Engineer: A phenylalanine sits on an edge strand of our target, a ubiquitin-like domain-containing protein from Plasmodiophora brassicae, and a minibinder of 91 residues lies against it.

The target sequence is: MGGRGEYLRLKRQKTTVFVHADPEDTIRTVKERLGEAIGVTPEDIRVHRSLDEGNPPLDESLSLVELSIANDVELYFALKIKPDKPPEETGEEAEEETEETWEKPVAELISFGEQLSSST

The starting binder is: GVIRIYAKNKGSLPPEEEDDDDIIQFIMVSAFADDKELKKKVLKEIKADALAYKKEEIVVYTDNPEILEELKDAGFVIDEDGNAVLTLPKQ

Computed backbone of the complex, before any changes:
């Protein structure tokens, strides 16, 4: 019923990003729009369905409808942790095989008060 | 462009600090500007979220006159520094 004029809620840490998305848009398109909003290249973004440990990032070639993601669904994103060996100043990525290091997807917003309760 | 909206308590530090203590950030892509109903819906969601985080106000730091007019239409009041502020109801 709420599928008109669609947007997604993408959460990370203390930030929520609202991004326009239609059902036919792919996760890649979502990453492009999110990256534009936060100043990050889509290659440095992973989108996750949940914060559960081990939840894999969504396949960027799949559309929202293929993934059964409705416009009122809350998604999460994580950013690449930049390696110490940088090709980034050239704008080219090394095709180094190395496992990319990624932060874990975390949204602290709902559990924030529980952390603070231990500090009184 | 984007619109950055901050839910905070009165007297909290400006959002320029990377390490904020109680500030929640919301970002709305300005591409929503062509869909007035969607933009209002997103602002309503932001207000509800800010209340759920127990924040006292929502602040937008912008000097864009078109955005400021839209925020005033949505109930924001312009403070002495020119920022748009929406005071949230106390629980």
């Amino acid at each position: 019923m709420g599928g008109r004029g669609e947007y997604l809620r993408l959460k990370r840490q203390k930030t929520t990003v609202f991004v326009h998305a239609d059902p036919e848009d792919t996760i890649r398109t979502v990453k492009e729009r999110l990256g534009e909003a936060i100043g990050v290249t889509p290659e440095d973004i992973r989108v996750h369905r949940s914060l559960d440990e081990g939840n894999p990032p969504l396949d960027e070639s799949l559309s929202l409808v293929e993934l059964s993601i409705a416009n009122d669904v809350e998604l999460y994103f994580a950013l690449k942790i930049k390696p110490d060996k940088p090709p980034e100043e050239t704008g080219e990525e090394a095709e180094e095989e190395t496992e990319e290091t990624w932060e874990k997807p975390v949204a602290e917003l709902i559990s924030f008060g529980e952390q603070l309760s231990s500090s009184t | 462009g984007v619109i950055r909206i901050y839910a905070k308590n009165k007297g909290s530090l400006p959002p320029e600090e990377e390490d904020d203590d109680d500030i929640i950030q919301f970002i709305m892509v300005s591409a929503f500007a062509d869909d007035k109903e969607l933009k209002k819906k997103v602002l309503k969601e932001i207000k509800a979220d800010a209340l759920a985080y127990k924040k006292e106000e929502i602040v937008v730091y912008t000097d864009n006159p078109e955005i400021l007019e839209e925020l005033k239409d949505a109930g924001f009041v312009i403070d002495e520094d020119g920022n748009a502020v929406l005071t949230l109801p106390k629980q």

How do they meet?

Analyst: All structures and binding outcomes here are computed, not measured. The binder's second strand pairs with the target backbone from Lys14 to that phenylalanine, Phe18. Binder side chains surround its ring, and the binder's second helix runs past target Tyr7, Arg9 and Ile110. Each variant is compared with the baseline, the best design so far.

Engineer: What happens with aspartate 20 to tryptophan, in a binder loop, plus phenylalanine 26 to methionine, in the pairing strand?

Analyst: The modelled interaction gets weaker. Asp20 has a backbone hydrogen bond with target Lys14, which tryptophan only grazes. Phe26 rests on target Thr16 and Phe18, whereas methionine just brushes Thr16. Either loss could be responsible, and neither swap is kept.

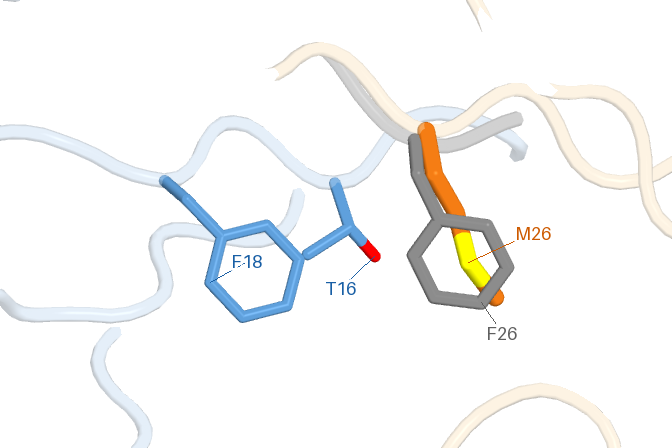
Phenylalanine 26 to methionine beside target Thr16 and Phe18, with the old side chain gray, the new one orange and target residues blue. These views use one predicted model apiece and draw its polar contacts as dashes; a bond that most other predictions lack is treated as absent in the text.

Engineer: And phenylalanine 26 to alanine with phenylalanine 32 to histidine, in the first helix?

Analyst: That variant is predicted to bind far more weakly. Alanine offers only backbone bonding to target Thr16. Phe32 covers target Tyr7, Phe18, Val19 and His20, but histidine leaves that patch and scarcely reaches target Arg33. The binder shifts, and its Gln25 loses hydrogen bonds. Giving up both hydrophobic contacts together probably unseats it.

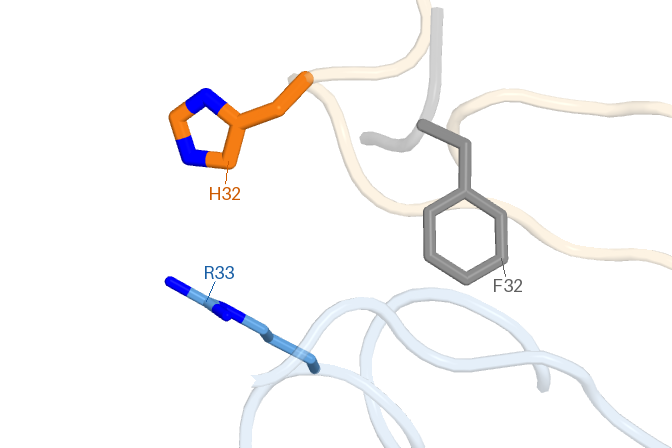
Phenylalanine 32 to histidine near target Arg33, with the old binder laid onto the new pose.

Engineer: What about phenylalanine 32 to valine alone?

Analyst: The modelled interface improves. Valine gives up target Tyr7 and Phe18 but stays against Val19 and His20. Meanwhile binder Val29 gains backbone bonding and packing with target Phe18, and binder Arg4 bonds to the backbone of target Ala37. A compact hydrophobic residue may let the strands pair further along. This becomes the baseline.

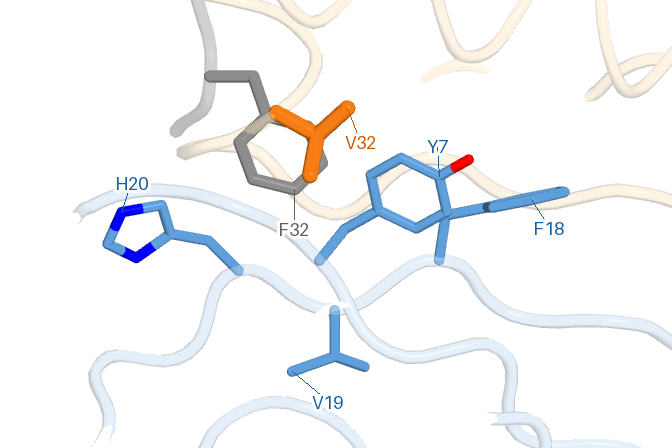
Phenylalanine 32 to valine, with target Tyr7, Phe18, Val19 and His20.

Engineer: How does phenylalanine 26 to tyrosine fare?

Analyst: Predicted binding is about the same. Tyrosine lies on target Thr16 and Phe18 as phenylalanine does, suggesting that the shared ring does the work and the hydroxyl is tolerated. Binder Tyr53 gains contacts with target Leu109 and Ile110, while binder Ala52 leaves Ile110. Phe26 stays.

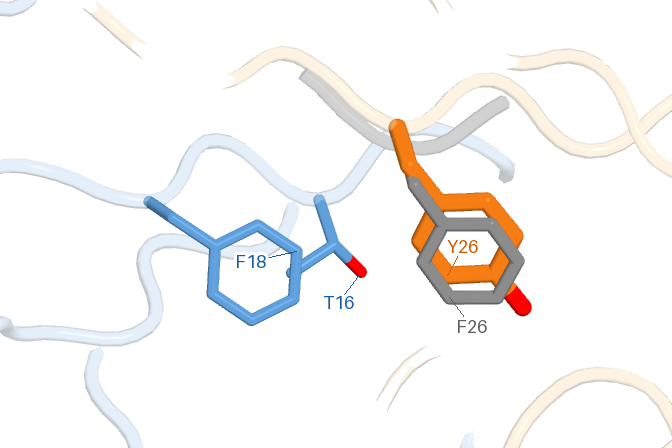
Phenylalanine 26 to tyrosine, with target Thr16 and Phe18.

Engineer: Suppose we take phenylalanine 26 to histidine and, in the second helix, lysine 41 to phenylalanine?

Analyst: The modelled interface deteriorates sharply. Histidine still meets target Thr16 and Phe18, and Phe41 settles on target Tyr7, which lysine hardly reaches. However, binder Ile24, Val29 and Ala52 lose packing. A smaller, more polar ring may be a poor partner for Phe18, but the swap at 41 could equally be responsible.

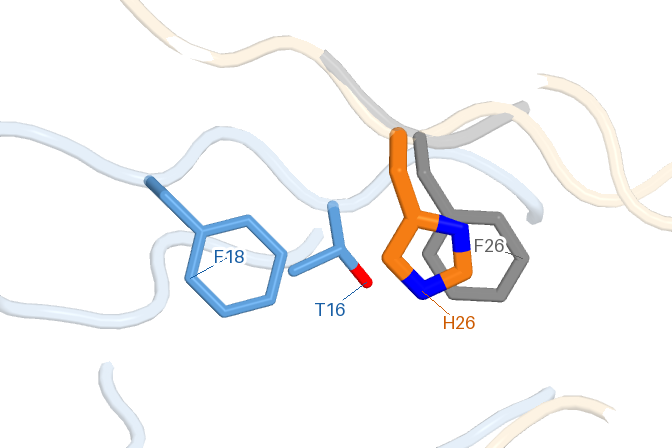
Phenylalanine 26 to histidine, with target Thr16 and Phe18.

Engineer: What comes of phenylalanine 26 to leucine with valine 32 to leucine?

Analyst: Together they are predicted to weaken binding greatly. Leu26 makes only glancing contact with target Thr16 and Phe18, and Leu32 keeps target His20 but loses Val19. Binder Val29 and Ala31 lose packing too. Both positions remain hydrophobic, so shape seems to matter at one or both.

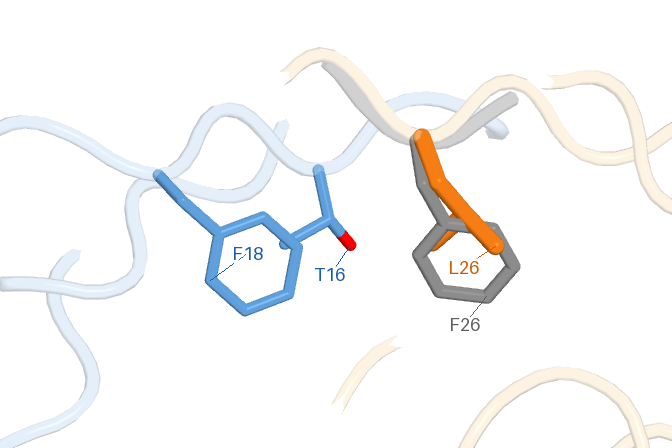
Phenylalanine 26 to leucine, with target Thr16 and Phe18.

Engineer: And aspartate 20 to glutamate with isoleucine 27 to leucine, in the pairing strand?

Analyst: This pair is predicted to bind more weakly. Asp20 only skims target Lys14 in this baseline, and glutamate finds no lasting partner. Leu27 preserves the backbone bonds to target Thr16 and Phe18 and the packing on Val17, but loses Thr15. Isoleucine branches next to the backbone, which generally suits strands and may matter here, though the swaps aren't separated.

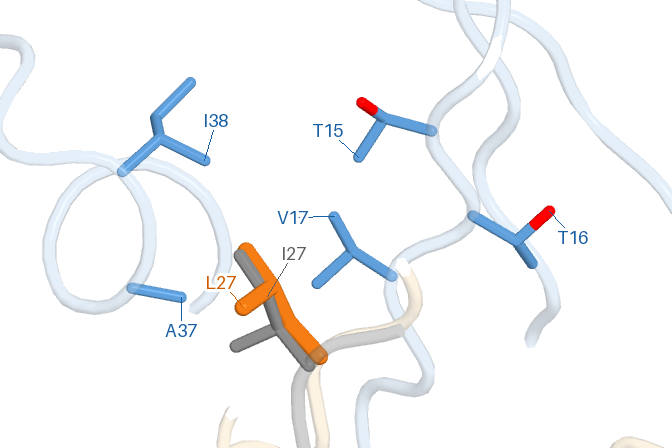
Isoleucine 27 to leucine, with target Thr15, Thr16, Val17, Ala37 and Ile38.

Engineer: What does valine 32 to asparagine do?

Analyst: It is predicted to weaken binding. Asparagine abandons valine's contacts with target Val19 and His20, the binder moves, and its Val29 stops packing on target Phe18. Since the side chains are similar in size, the likely problem is a polar amide where a nonpolar surface fits. Val32 remains.

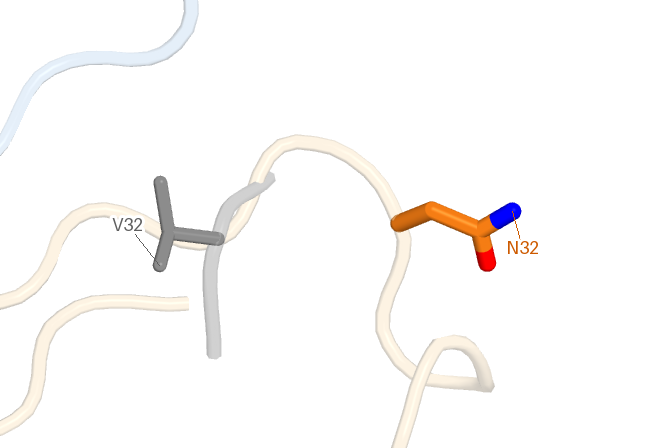
Valine 32 to asparagine, with the old binder laid onto the new pose.

Engineer: How about isoleucine 23 to valine, in the loop before the pairing strand?

Analyst: The modelled interaction is essentially unchanged. Either side chain only brushes target Lys14, so trimming a carbon presumably has little to disturb. The baseline keeps Ile23.

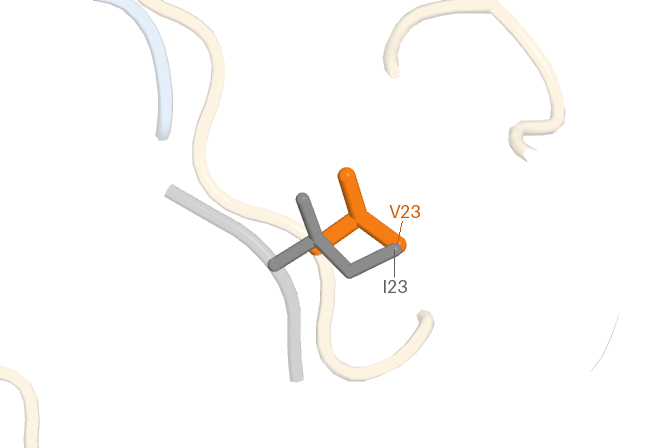
Isoleucine 23 to valine, with no target residue close enough to be drawn.

Engineer: What if we combine glutamine 25 to arginine, in that strand, with valine 32 to methionine?

Analyst: The modelled interaction gets much weaker. Arginine keeps the backbone pairing and packing but loses glutamine's hydrogen bond to target Thr15. Methionine spreads over target Tyr7, Phe18, Val19 and His20, like the original phenylalanine, while binder Ala31 loses His20. Binder Glu45 also comes close to the like-charged target Asp72. Bulk at 32 or charge at 25 could be the cause.

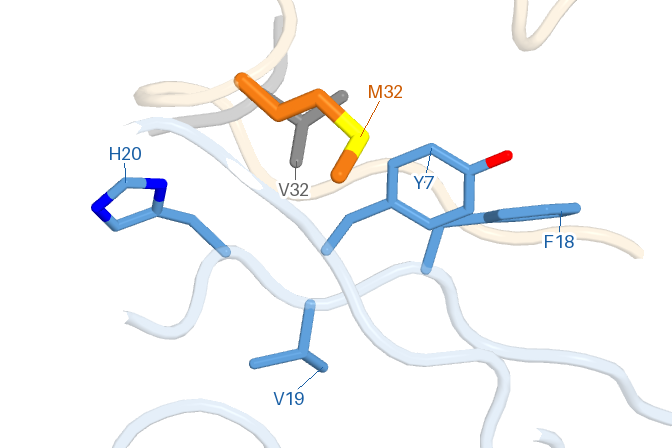
Valine 32 to methionine, with target Tyr7, Phe18, Val19 and His20.

Engineer: And isoleucine 24 to glutamine, at the start of the strand?

Analyst: That variant is predicted to bind more tightly. Glutamine still lies along target Lys14 and adds a hydrogen bond to target Glu108. Its carbon stem apparently preserves the packing while its amide serves a polar neighbour that isoleucine cannot. Gln24 joins Val32 in the baseline.

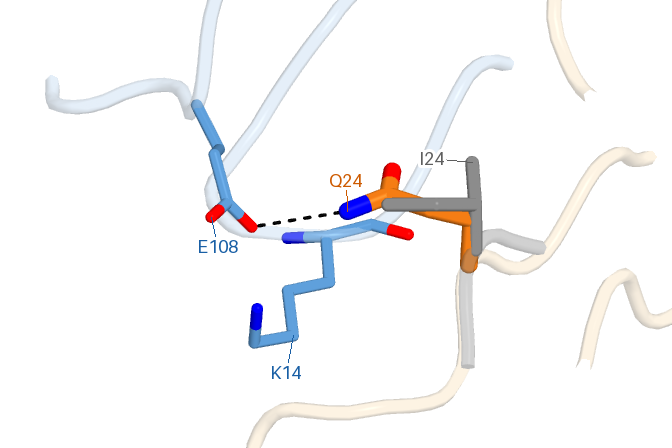
Isoleucine 24 to glutamine, with target Lys14 and Glu108.

Engineer: What about valine 29 to serine, in the loop after the strand, with aspartate 49 to glutamine, in the second helix?

Analyst: The modelled interaction gets stronger. Serine gives up packing on target Phe18 and Ala37, keeps Val19 and the backbone pairing, and adds a hydrogen bond to the Phe18 backbone. Gln49 trades a salt bridge with target Arg9 for a hydrogen bond to Lys11, still resting on Ile110. Well-placed neutral polar groups may explain the gain, though neither swap can be credited alone. Both enter the baseline.

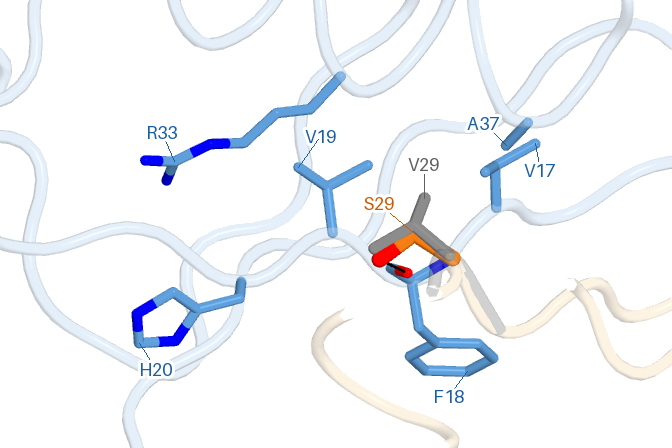
Valine 29 to serine, with target Val17, Phe18, Val19, His20, Arg33 and Ala37.

Engineer: How does valine 2 to phenylalanine, near the binder's amino terminus, fare with glutamine 24 to lysine?

Analyst: The modelled interface deteriorates. Phe2 extends valine's contact with target Ala37 to Glu36. Lys24 forms a salt bridge with target Glu108 but no longer lies on Lys14, and binder Ile27 loses target Thr15. Repulsion between the lysines may offset the bridge, or the larger ring may fit poorly. Val2 and Gln24 stay.

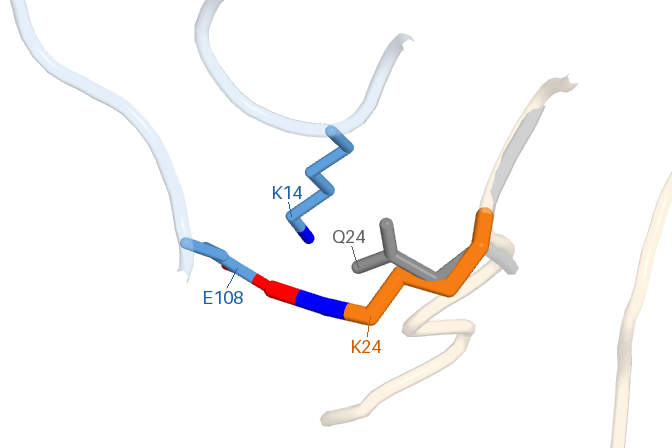
Glutamine 24 to lysine, with target Lys14 and Glu108.

Engineer: What happens with alanine 52 to leucine, in the second helix?

Analyst: Predicted binding holds about level. Both residues rest on target Ile110, and the extra bulk finds no new partner, which may be why it brings no benefit. Ala52 is retained.

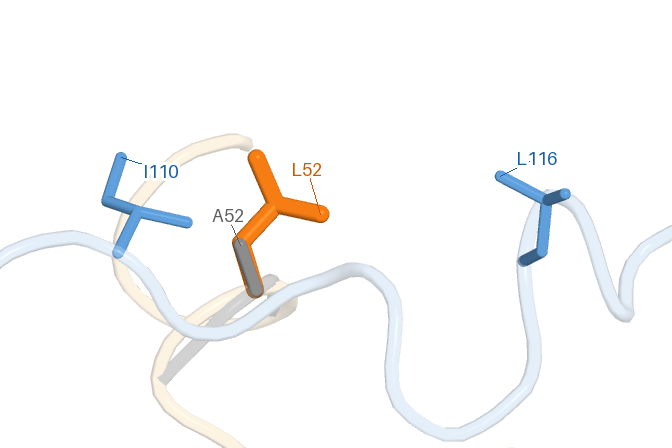
Alanine 52 to leucine, with target Ile110 and Leu116.

Engineer: And glutamine 25 to methionine?

Analyst: The modelled interface neither improves nor deteriorates appreciably. Methionine loses the hydrogen bond to target Thr15 but preserves the packing there and the backbone bonds to Lys14 and Thr16. That hydrogen bond therefore looks dispensable, and its loss alone is unlikely to explain the arginine variant. Gln25 stays.

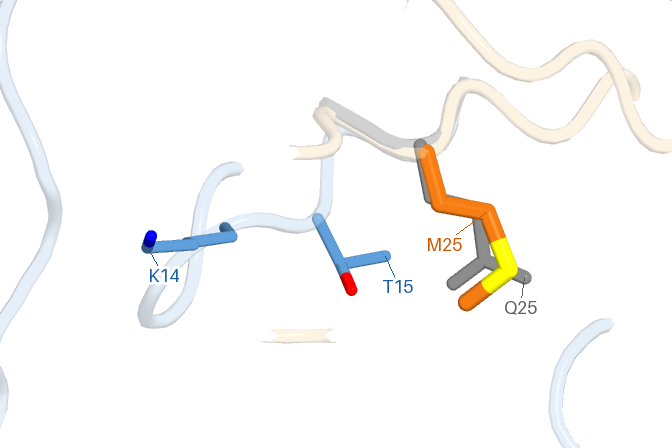
Glutamine 25 to methionine, with target Lys14 and Thr15.

Engineer: What does glutamate 45 to glutamine do in the second helix?

Analyst: It leaves the modelled interaction much as it is. The salt bridge to target Arg9 disappears, but glutamine stays on target Phe18 and adds Tyr7, which binder Leu38 loses. The bridge may be worth little, as is common at protein surfaces. The baseline keeps Glu45.

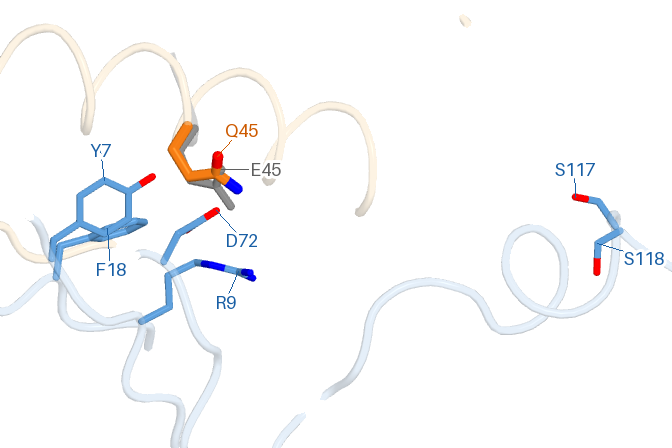
Glutamate 45 to glutamine, with target Tyr7, Arg9, Phe18, Asp72, Ser117 and Ser118.

Engineer: And its neighbour, isoleucine 46 to methionine?

Analyst: Methionine is predicted to weaken binding. Both side chains meet target Phe18, and binder Lys41 even gains a salt bridge to target Glu6, so the contacts don't explain the decline. The stiffer isoleucine may fit the ring more snugly, and it stays.

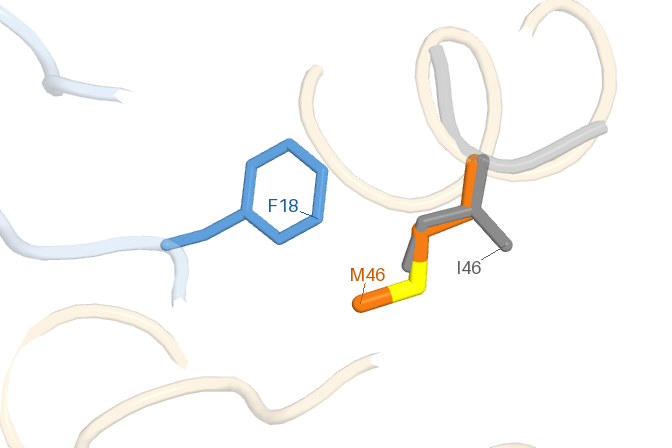
Isoleucine 46 to methionine, with target Phe18.

Engineer: Which design comes out best overall?

Analyst: The one carrying Gln24, Ser29, Val32 and Gln49. It is predicted to bind far more tightly than the start, with a confidently modelled interface.

Its sequence is: GVIRIYAKNKGSLPPEEEDDDDIQQFIMSSAVADDKELKKKVLKEIKAQALAYKKEEIVVYTDNPEILEELKDAGFVIDEDGNAVLTLPKQ

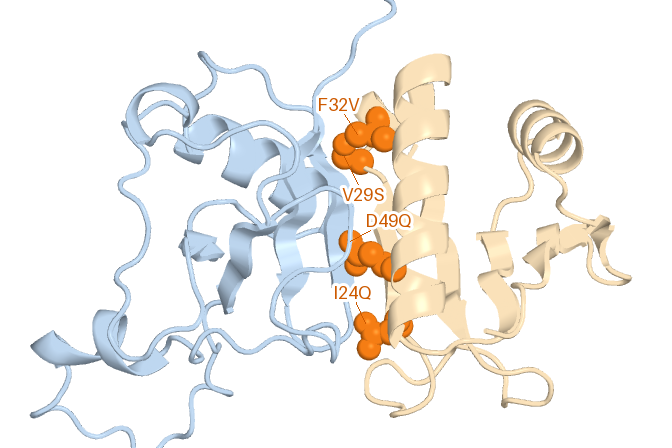
The final complex, with the target pale blue, the binder pale orange and side chains that differ from the start as orange spheres.

Engineer: So what does this target want from a binder?

Analyst: The predictions favor a strand paired with the target backbone from Lys14 to Phe18, through binder positions 25, 27 and 29, with Ile27 against target Thr15 and Val17. Around target Phe18 they favor phenylalanine or tyrosine at binder position 26 and isoleucine at 46, with Val42 alongside. Position 32 does best with compact, nonpolar valine against target Val19 and His20.

Toward the edges they favor neutral polar side chains: glutamine at 24 for target Lys14 and Glu108, and the combination of Ser29 for the Phe18 backbone with Gln49 for Lys11. Binder positions 23, 25, 45 and 52 each tolerate a modest swap.

They argue against asparagine or the original phenylalanine at 32, and methionine at 46. Other replacements at 26 and 32, leucine at 27, arginine at 25 and lysine at 24 also warrant caution, though each appears only alongside another swap. Avoid counting on extra bulk or a new salt bridge alone, since neither reliably strengthens predicted binding here.